# Nanobody side chains against Prochlorococcus glutamate racemase

The target was glutamate racemase from Prochlorococcus: MRIGLFDSGIGGFTVLKKVIKLCPNNSFIYLADTARLPYGIKTTNEIKKIAEEISSWFRYQKIDAFLVACNTTNAIALDILKKNLDIPVFDLIGSAASTIQESRVGVLATPSTVKTKAYTNAILEFKPKTFVIEQPCPAFVPMIEMDNINSDDITDVATGYLQPLLKQKIHSLILGCSHYPLIAPSLRKVLPSSVKLIDPAEALSFKLKLFIDSKTSNYSKNKNFVDLKFYVTSNLKHFPNKAKHWLNVFPEVNLVSLQKKGWVS

The starting nanobody, numbered sequentially rather than by an antibody scheme, was: QVQLVESGGGLVQPRGSLRLSCAASGFTDDIYFWSWYRQAPGKEREMVSTISRSGVLINYSDSVKGRFTISRDNAKNTVYLHMNSLKPEDTAVYYCNAATRYRNPWGQGTQVTVSS

Folding the sequences together gives this model.
């Protein structure tokens, strides 16, 4: 199958890594809108406009399934993506929410994601009596996108963001941005061992696997291969090295423009 | 809550220099990161530079690397952007942003114009 994946930057590598492991022998198209990072501070209208551009671009790629690896785009514009793409769309927020068993749940997310309450609403749809507290984390994406991550600075910031959630005695913590699994070790140092970390990409990956398995015959496959194509909207210079570092691949990376002439409203 | 006020914008000749300032008031102990963004007419707002409160983590966009320098003065709750070798392409409204414990406040912006 040809699978499209969108993230604003390198955070989608955390999703892609899990999906490739569970769903080998597929073709993956990864689009990173690096020119407009960070998404977590953009307005609702800005994100909706971007979602129209993303879905338009992916229609030409002839994909069989689409993965929304950006939590901010998921929170704001999932309906636009589902409406505009006549294929299955798999999301992080709904996938994670369907797996919640704990009665007191924390969420780390971008400011734009928190403002929508998308995680809270999705969790309460499945388990209405759940206590949910969402913490915006404005500093995390900028720090994670830096070339030189200082673990002491990450731990200092994480302590500040986690304090309100720990005061509320959460049982589990959702990593509500695709970038945040990259700093999970730093979060683990601050969190009590009793607090479970939840990566939404795990639930999304299992849902995608079930879909792929339902559409393919159970023939024996003699090869495992992954066909990866990367597209970015800016900064070609650094992106291949990040893919090597996080994914251990040497991809060809293509520059694209998502904006069409005459599409303005 | 943190309130941000930018200053230091203006008109400058190509290859000139300019220093922007952003002064913070309110809960400044909650600031983890300072950022400068810019928005040119008809373009999306883009990141220019970031600095952590420790000063150890610094980032620049490729378009300004080597020409712009970010710094901060924690005693004055102020972040600076030293812009050298200015180009017409640097013409934009420059915004200060802070990453705090709870929110991501913006300043009102300061205009930088590099004559062509």
């Amino acid at each position: 199958m040809r699978i499209g994946l969108f993230d604003s930057g390198i955070g989608g590598f955390t999703v892609l890594k899990k999906v490739i492991k569970l769903c080998p022998n597929n073709s993956f198209i990864y689009l990173a809108d690096t020119a407009r990072l960070p998404y977590g501070i953009k307005t609702t209208n800005e994100i909706k406009k971007i979602a129209e551009e993303i879905s338009s671009w992916f229609r030409y790629q002839k994909i069989d399934a689409f993965l929304v690896a950006c939590n901010t785009t998921n929170a704001i514009a999932l309906d636009i993506l589902k409406k505009n793409l006549d294929i299955p769309v798999f999301d992080l927020i709904g996938s994670a929410a369907s797996t919640i068993q704990e009665s007191r749940v924390g969420v780390l997310a971008t400011p734009s994601t928190v403002k929508t309450k998308a995680y809270t609403n999705a969790i309460l749809e499945f388990k209405p009596k759940t206590f949910v507290i969402e913490q915006p984390c404005p500093a995390f994406v900028p720090m994670i996108e830096m070339d030189n991550i200082n673990s002491d600075d990450i731990t200092d910031v994480a302590t500040g963001y986690l304090q309100p959630l720990l005061k509320q005695k959460i049982h589990s913590l959702i990593l509500g941005c695709s970038h945040y699994p990259l700093i999970a070790p730093s979060l683990r140092k601050v969190l009590p061992s009793s607090v479970k970390l939840i990566d939404p990409a795990e639930a999304l990956s299992f849902k995608l696997k079930l879909f792929i398995d339902s559409k393919t015959s159970n023939y024996s496959k003699n090869k495992n291969f992954v066909d990866l194509k990367f597209y970015v909207t800016s900064n070609l210079k650094h992106f291949p090295n990040k893919a090597k570092h996080w994914l251990n691949v040497f991809p060809e990376v293509n520059l694209v423009s998502l904006q069409k002439k005459g599409w303005v409203s | 809550q943190v309130q941000l006020v930018e200053s230091g914008g203006g008109l400058v000749q190509p290859r000139g220099s300019l220093r922007l300032s952003c002064a913070a008031s309110g809960f400044t102990d909650d600031i983890y990161f300072w950022s400068w963004y810019r928005q040119a007419p008809g373009k999306e707002r883009e990141m220019v530079s970031t600095i952590s409160r420790s000063g150890v983590l610094i980032n620049y966009s490729d378009s300004v690397k080597g020409r712009f320098t970010i710094s901060r003065d924690n005693a004055k709750n102020t972040v600076y952007l030293h812009m050298n070798s200015l180009k017409p392409e640097d013409t934009a409204v420059y915004y200060c942003n802070a990453a705090t414990r709870y929110r991501n406040p913006w300043g009102q912006g300061t205009q930088v114009t590099v004559s062509s």

All structures and outcomes here were computed predictions, not laboratory measurements.

## CDR3 near target Y161

The first candidate, T100F, yielded a binder predicted to grip the target less firmly than the starting design. In CDR3, the binder's T100 had hydrogen bonded through its backbone to target Y161. With phenylalanine, the complex could not be modelled reliably. The ring may have been too bulky for this spot, but there were no dependable contacts to confirm that.

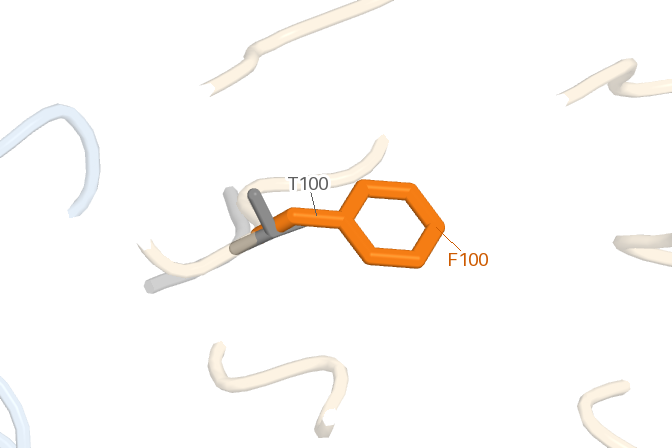
T100F, with no target residue near enough to draw; close-ups show the old side chain in gray, the new one in orange and target residues in blue. Each close-up shows one of several predicted models, with close polar atoms joined by dashes; the text counts only contacts that most of the models share.

## CDR2 along target M143 to D153

The binder with V56H was predicted to outbind the starting design and became the best design so far. Valine had rested against target N150, whereas histidine only grazed target N150 and D153. A polar ring plausibly suited an amide and a carboxylate better than valine did, although such light contacts did not explain the gain by themselves.

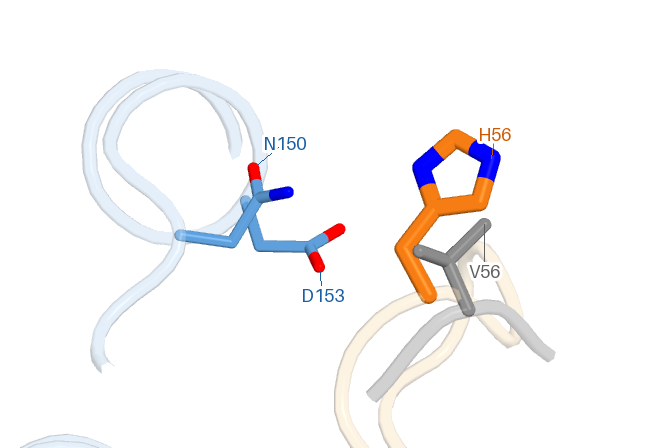
V56H beside target N150 and D153.

Added to that design, L57I gave a candidate that might well bind less tightly, according to the prediction. Leucine had lain against target M143 and M146. Isoleucine kept M146, left M143 and met target N148, I149, N150 and D153, while the binder's Y102 lost contact with target P136. Placing a branched hydrocarbon among mostly polar groups may have been the cost.

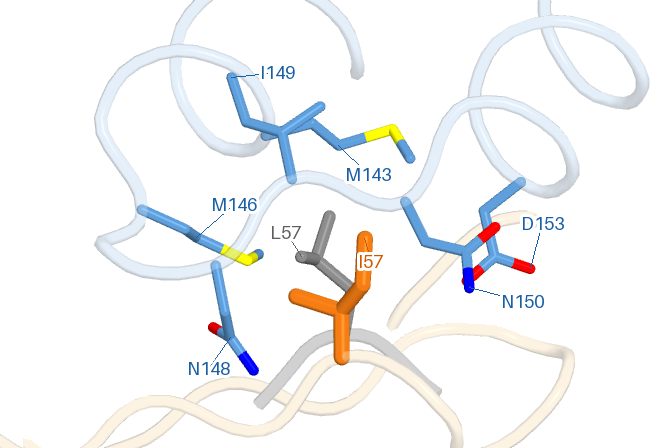
L57I among target M143, M146, N148, I149, N150 and D153.

T50Y produced a binder expected to hold the target far less firmly than the best design so far. The small threonine had only brushed target M146, and the tyrosine candidate had no trustworthy bound arrangement. Crowding was a likely cause, since a light contact need not leave room for an aromatic ring.

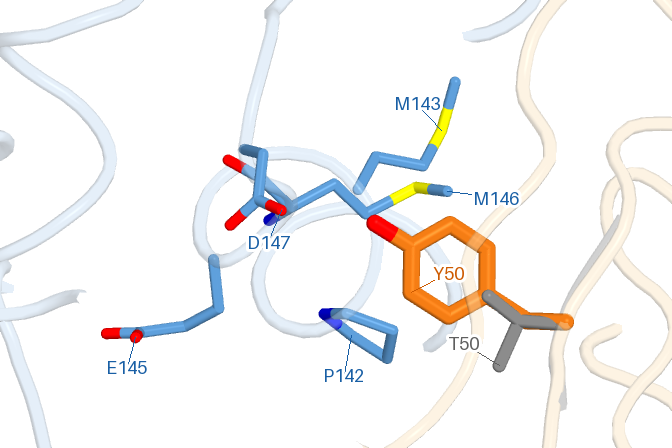
T50Y laid onto the earlier design's pose, with target P142, M143, E145, M146 and D147.

The candidate with H56Y underperformed the best design so far by a large predicted margin. Histidine had sat lightly against target N150 and D153, but with tyrosine the binder's placement became uncertain. The earlier gain therefore seemed to need more than just a ring, perhaps histidine's smaller size or its nitrogens. H56 stayed.

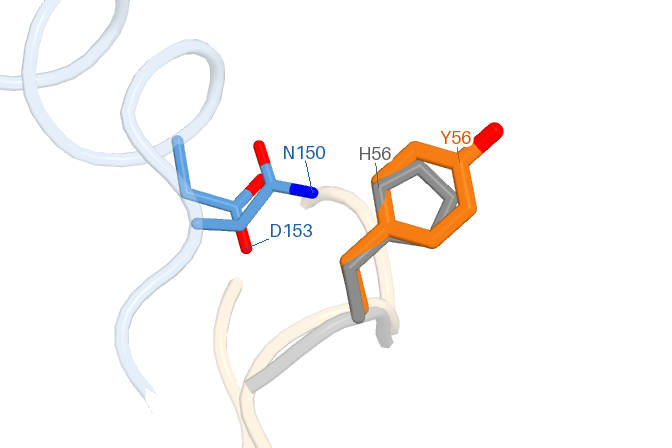
H56Y next to target N150 and D153.

## CDR3 and the end of CDR2

Taken alone, T100E gave a variant computed to bind about as tightly as the best design so far, and it was not carried forward. The backbone hydrogen bond to target Y161 gave way to glancing contacts with target P138 and Y161. That bond was apparently dispensable here, and flexible glutamate may have been easier to accommodate than phenylalanine.

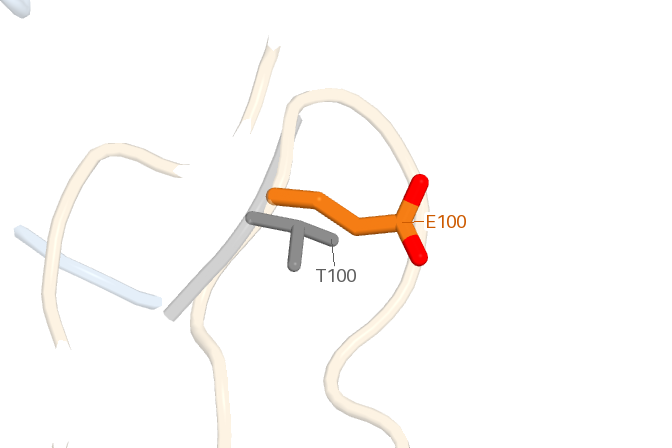
T100E, with no target residue close enough to be shown.

N59D, in CDR2, yielded a binder with a weaker predicted grip than the best design so far. Both side chains leaned on target M146, but the binder's F33 lost its contact with target P142. Aspartate has nearly the shape of asparagine, so the likelier culprits were the new charge beside a methionine or the loss of a hydrogen bond donor.

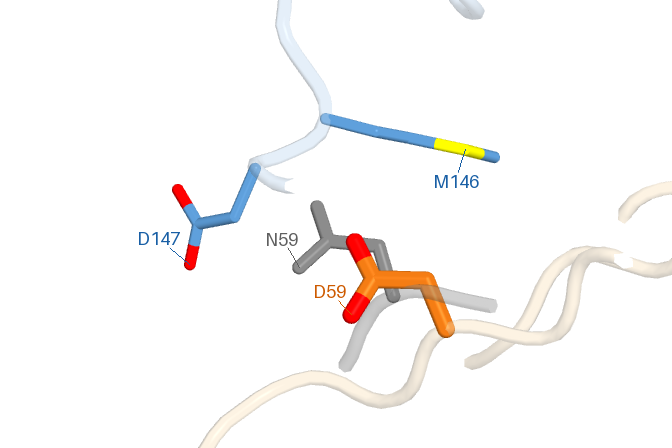
N59D with target M146 and D147.

Back in CDR3, the binder with Y102F was predicted to fall short of the best design so far. Either ring sat against target P136, as aromatic rings often do with proline. The hydroxyl was the only chemical difference, and the contacts did not reveal why it mattered.

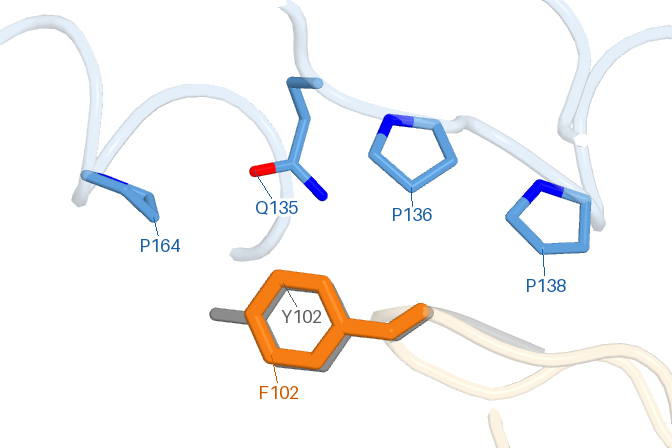
Y102F with target Q135, P136, P138 and P164.

On its own, R101K was expected to loosen binding relative to the best design so far. Arginine had hydrogen bonded to the backbone of target G160, and its own backbone had bonded to target Q135. Lysine merely rested on target P164, and the binder's Y102 came away from target P136. Positive charge thus seemed insufficient without the reach and hydrogen bonding geometry of arginine's guanidinium group.

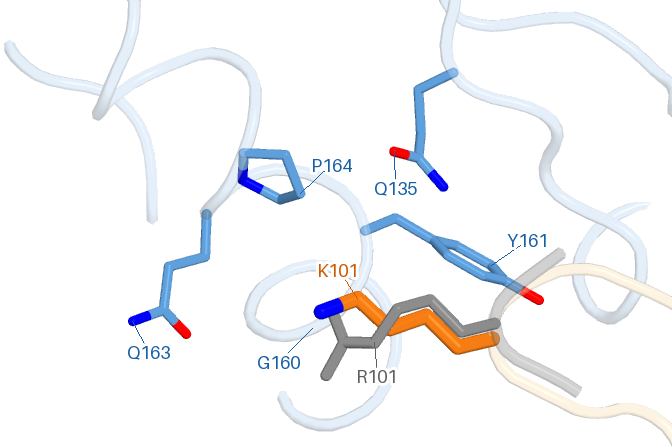
R101K near target Q135, G160, Y161, Q163 and P164.

## CDR1 and CDR2 along target N148 to Y161

Y32W, in CDR1, yielded a binder modelled as gripping far less firmly than the best design so far. Tyrosine had nestled against V157 and Y161 on a target helix, while the tryptophan candidate could not be placed with any certainty. The larger double ring may not have fitted that surface.

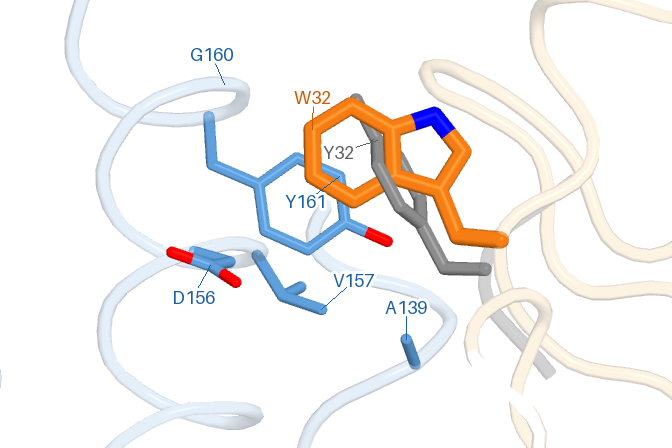
Y32W with target A139, D156, V157, G160 and Y161.

The binder with Y32I also trailed the best design so far by a wide predicted margin. Again, no reliable arrangement replaced tyrosine's contacts with target V157 and Y161. Since a larger aromatic and a smaller aliphatic side chain both fared badly, the site probably depended on tyrosine's particular shape, and possibly its hydroxyl.

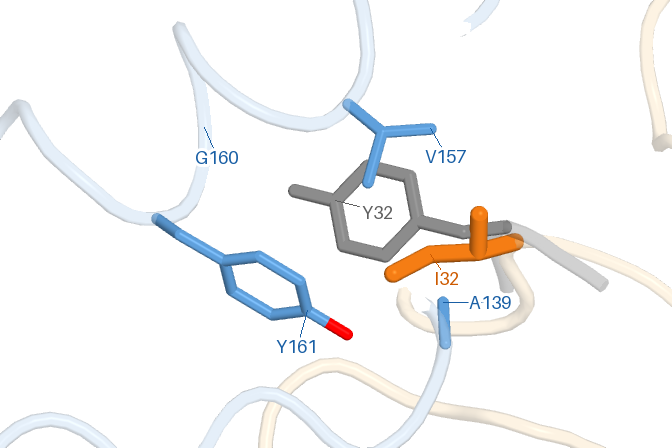
Y32I with target A139, V157, G160 and Y161.

Taken alone, the S54D variant might well bind less tightly than the best design so far, going by the computation. This CDR2 serine had hydrogen bonded to target D153, and the aspartate version gave no dependable complex. Replacing a hydroxyl donor with a carboxylate would be expected to remove that bond and bring like charges together.

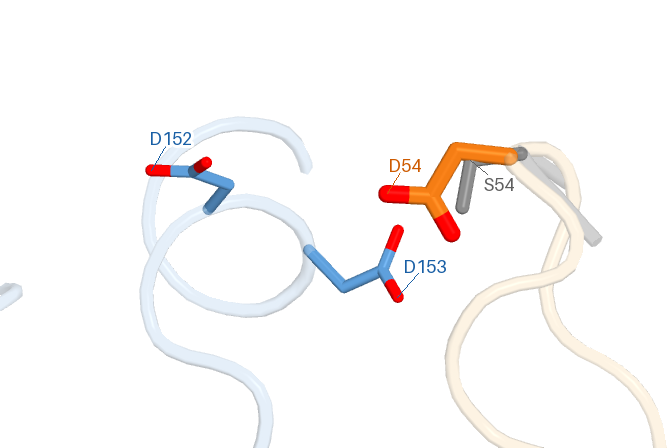
S54D laid onto the earlier design's pose, beside target D152 and D153.

L57S yielded a binder predicted to grip far more firmly, and it became the best design so far, with H56 retained. Leucine's contacts with target M143 and M146 were given up. Serine instead tucked against target I149, hydrogen bonded to the backbone of target N150, and bonded to target D153 through both its side chain and its backbone. Elsewhere, the binder's S52 settled against target D153, and its N104 gained a hydrogen bond to the backbone of target P138.

Isoleucine had reached much the same patch, but its side chain could offer no hydrogen bonds. Serine's small size and hydroxyl probably let CDR2 sit closely while satisfying the polar groups there.

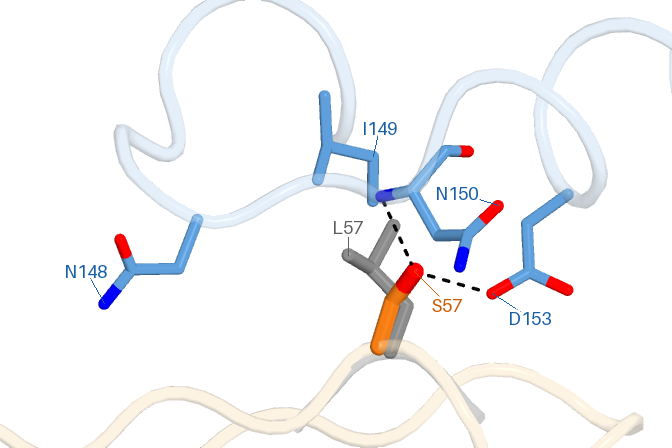
L57S, with the old binder laid onto the new pose, among target N148, I149, N150 and D153.

## CDR3 around target P138

The binder with N104E matched the best design so far in predicted binding and was not kept. Asparagine had touched target P138 and hydrogen bonded to its backbone. Glutamate lost the bond but lay against both I41 and P138 of the target, so the added packing may have offset the loss.

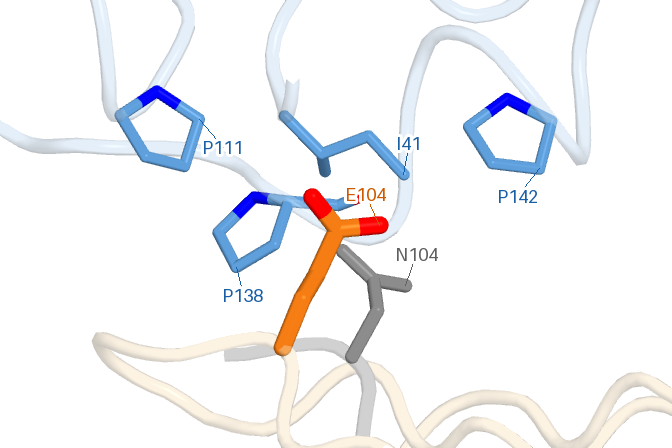
N104E with target I41, P111, P138 and P142.

By itself, R101P gave a variant expected to bind far less tightly than the best design so far. Arginine had bonded to the backbone of target G160 and rested on target P164, whereas proline made only a backbone hydrogen bond to target Q135. The binder's T100 and N104 also lost their bonds to target Y161 and P138, respectively, and its F33 left target P142. Like lysine, proline gave up the G160 bond, and its rigid ring may additionally have distorted the loop.

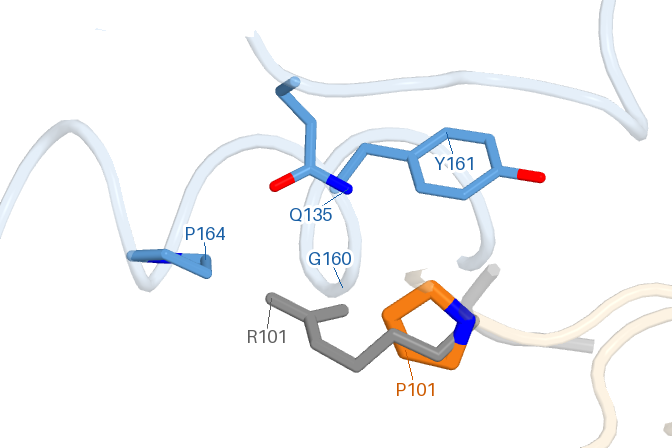
R101P near target Q135, G160, Y161 and P164.

R103I produced a binder computed to hold on about as firmly as the best design so far, so arginine stayed. Both side chains only skimmed target P138, which probably explained the tolerance. The binder's N104 lost its hydrogen bond to the backbone of target P138, again without evident cost.

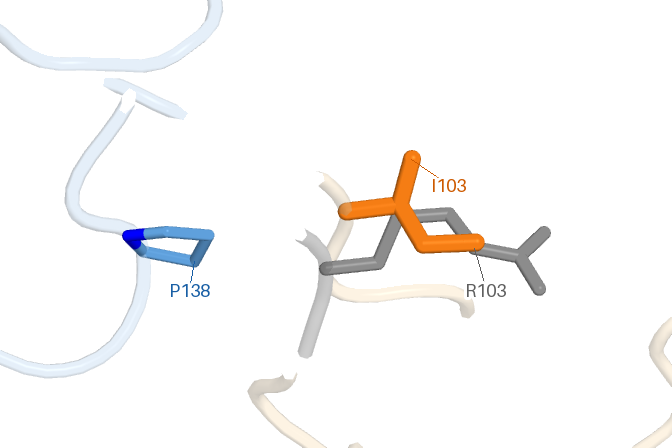
R103I beside target P138.

## CDR1 against target P142 to I149

The binder with F33W was predicted to outbind the best design so far, and the replacement was kept. Phenylalanine had covered target P142, M143 and M146. Tryptophan preserved those contacts and also reached target I149, so its broader ring likely buried more of this nonpolar patch.

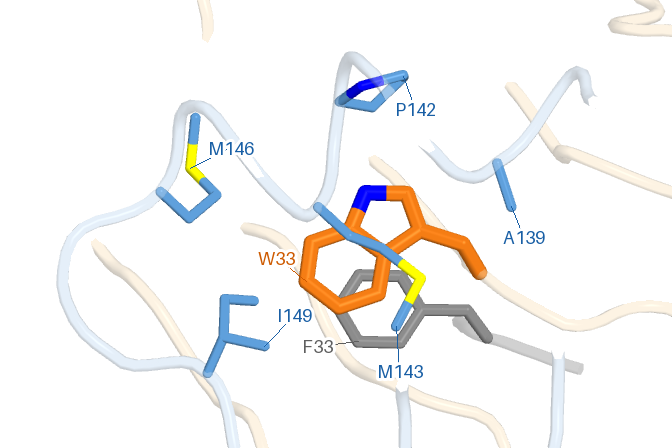
F33W with target A139, P142, M143, M146 and I149.

## The whole interface

The best design overall combined F33W, V56H and L57S. It had a confidently modelled interface and was predicted to bind far better than the starting nanobody.

Its sequence was: QVQLVESGGGLVQPRGSLRLSCAASGFTDDIYWWSWYRQAPGKEREMVSTISRSGHSINYSDSVKGRFTISRDNAKNTVYLHMNSLKPEDTAVYYCNAATRYRNPWGQGTQVTVSS

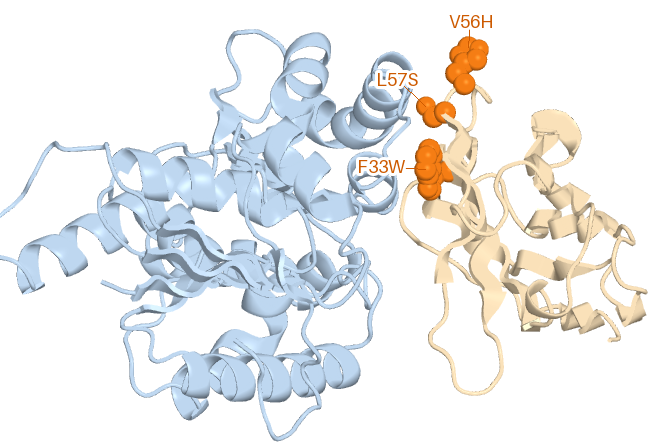
The final complex, with the target in pale blue, the binder in pale orange and side chains that differ from the start as orange spheres.

In CDR1, the predictions favored aromatic side chains matched to their sites: tyrosine at binder position 32 against target V157 and Y161, and tryptophan at 33 over the target's nonpolar P142, M143, M146 and I149. In CDR2, they favored small hydrogen bond donors around target D153, supplied by the binder's S52, S54 and S57, along with histidine at 56 and neutral asparagine at 59. In CDR3, they favored arginine at 101 reaching the backbone of target G160, and tyrosine at 102 on target P136.

Binder positions 100, 103 and 104 each tolerated a change of charge without benefit. The predictions argued against aspartate at 54 or 59, a branched hydrocarbon at 57, tyrosine at 50 or 56, phenylalanine at 100 or 102, and either of the replacements tried for Y32 or R101.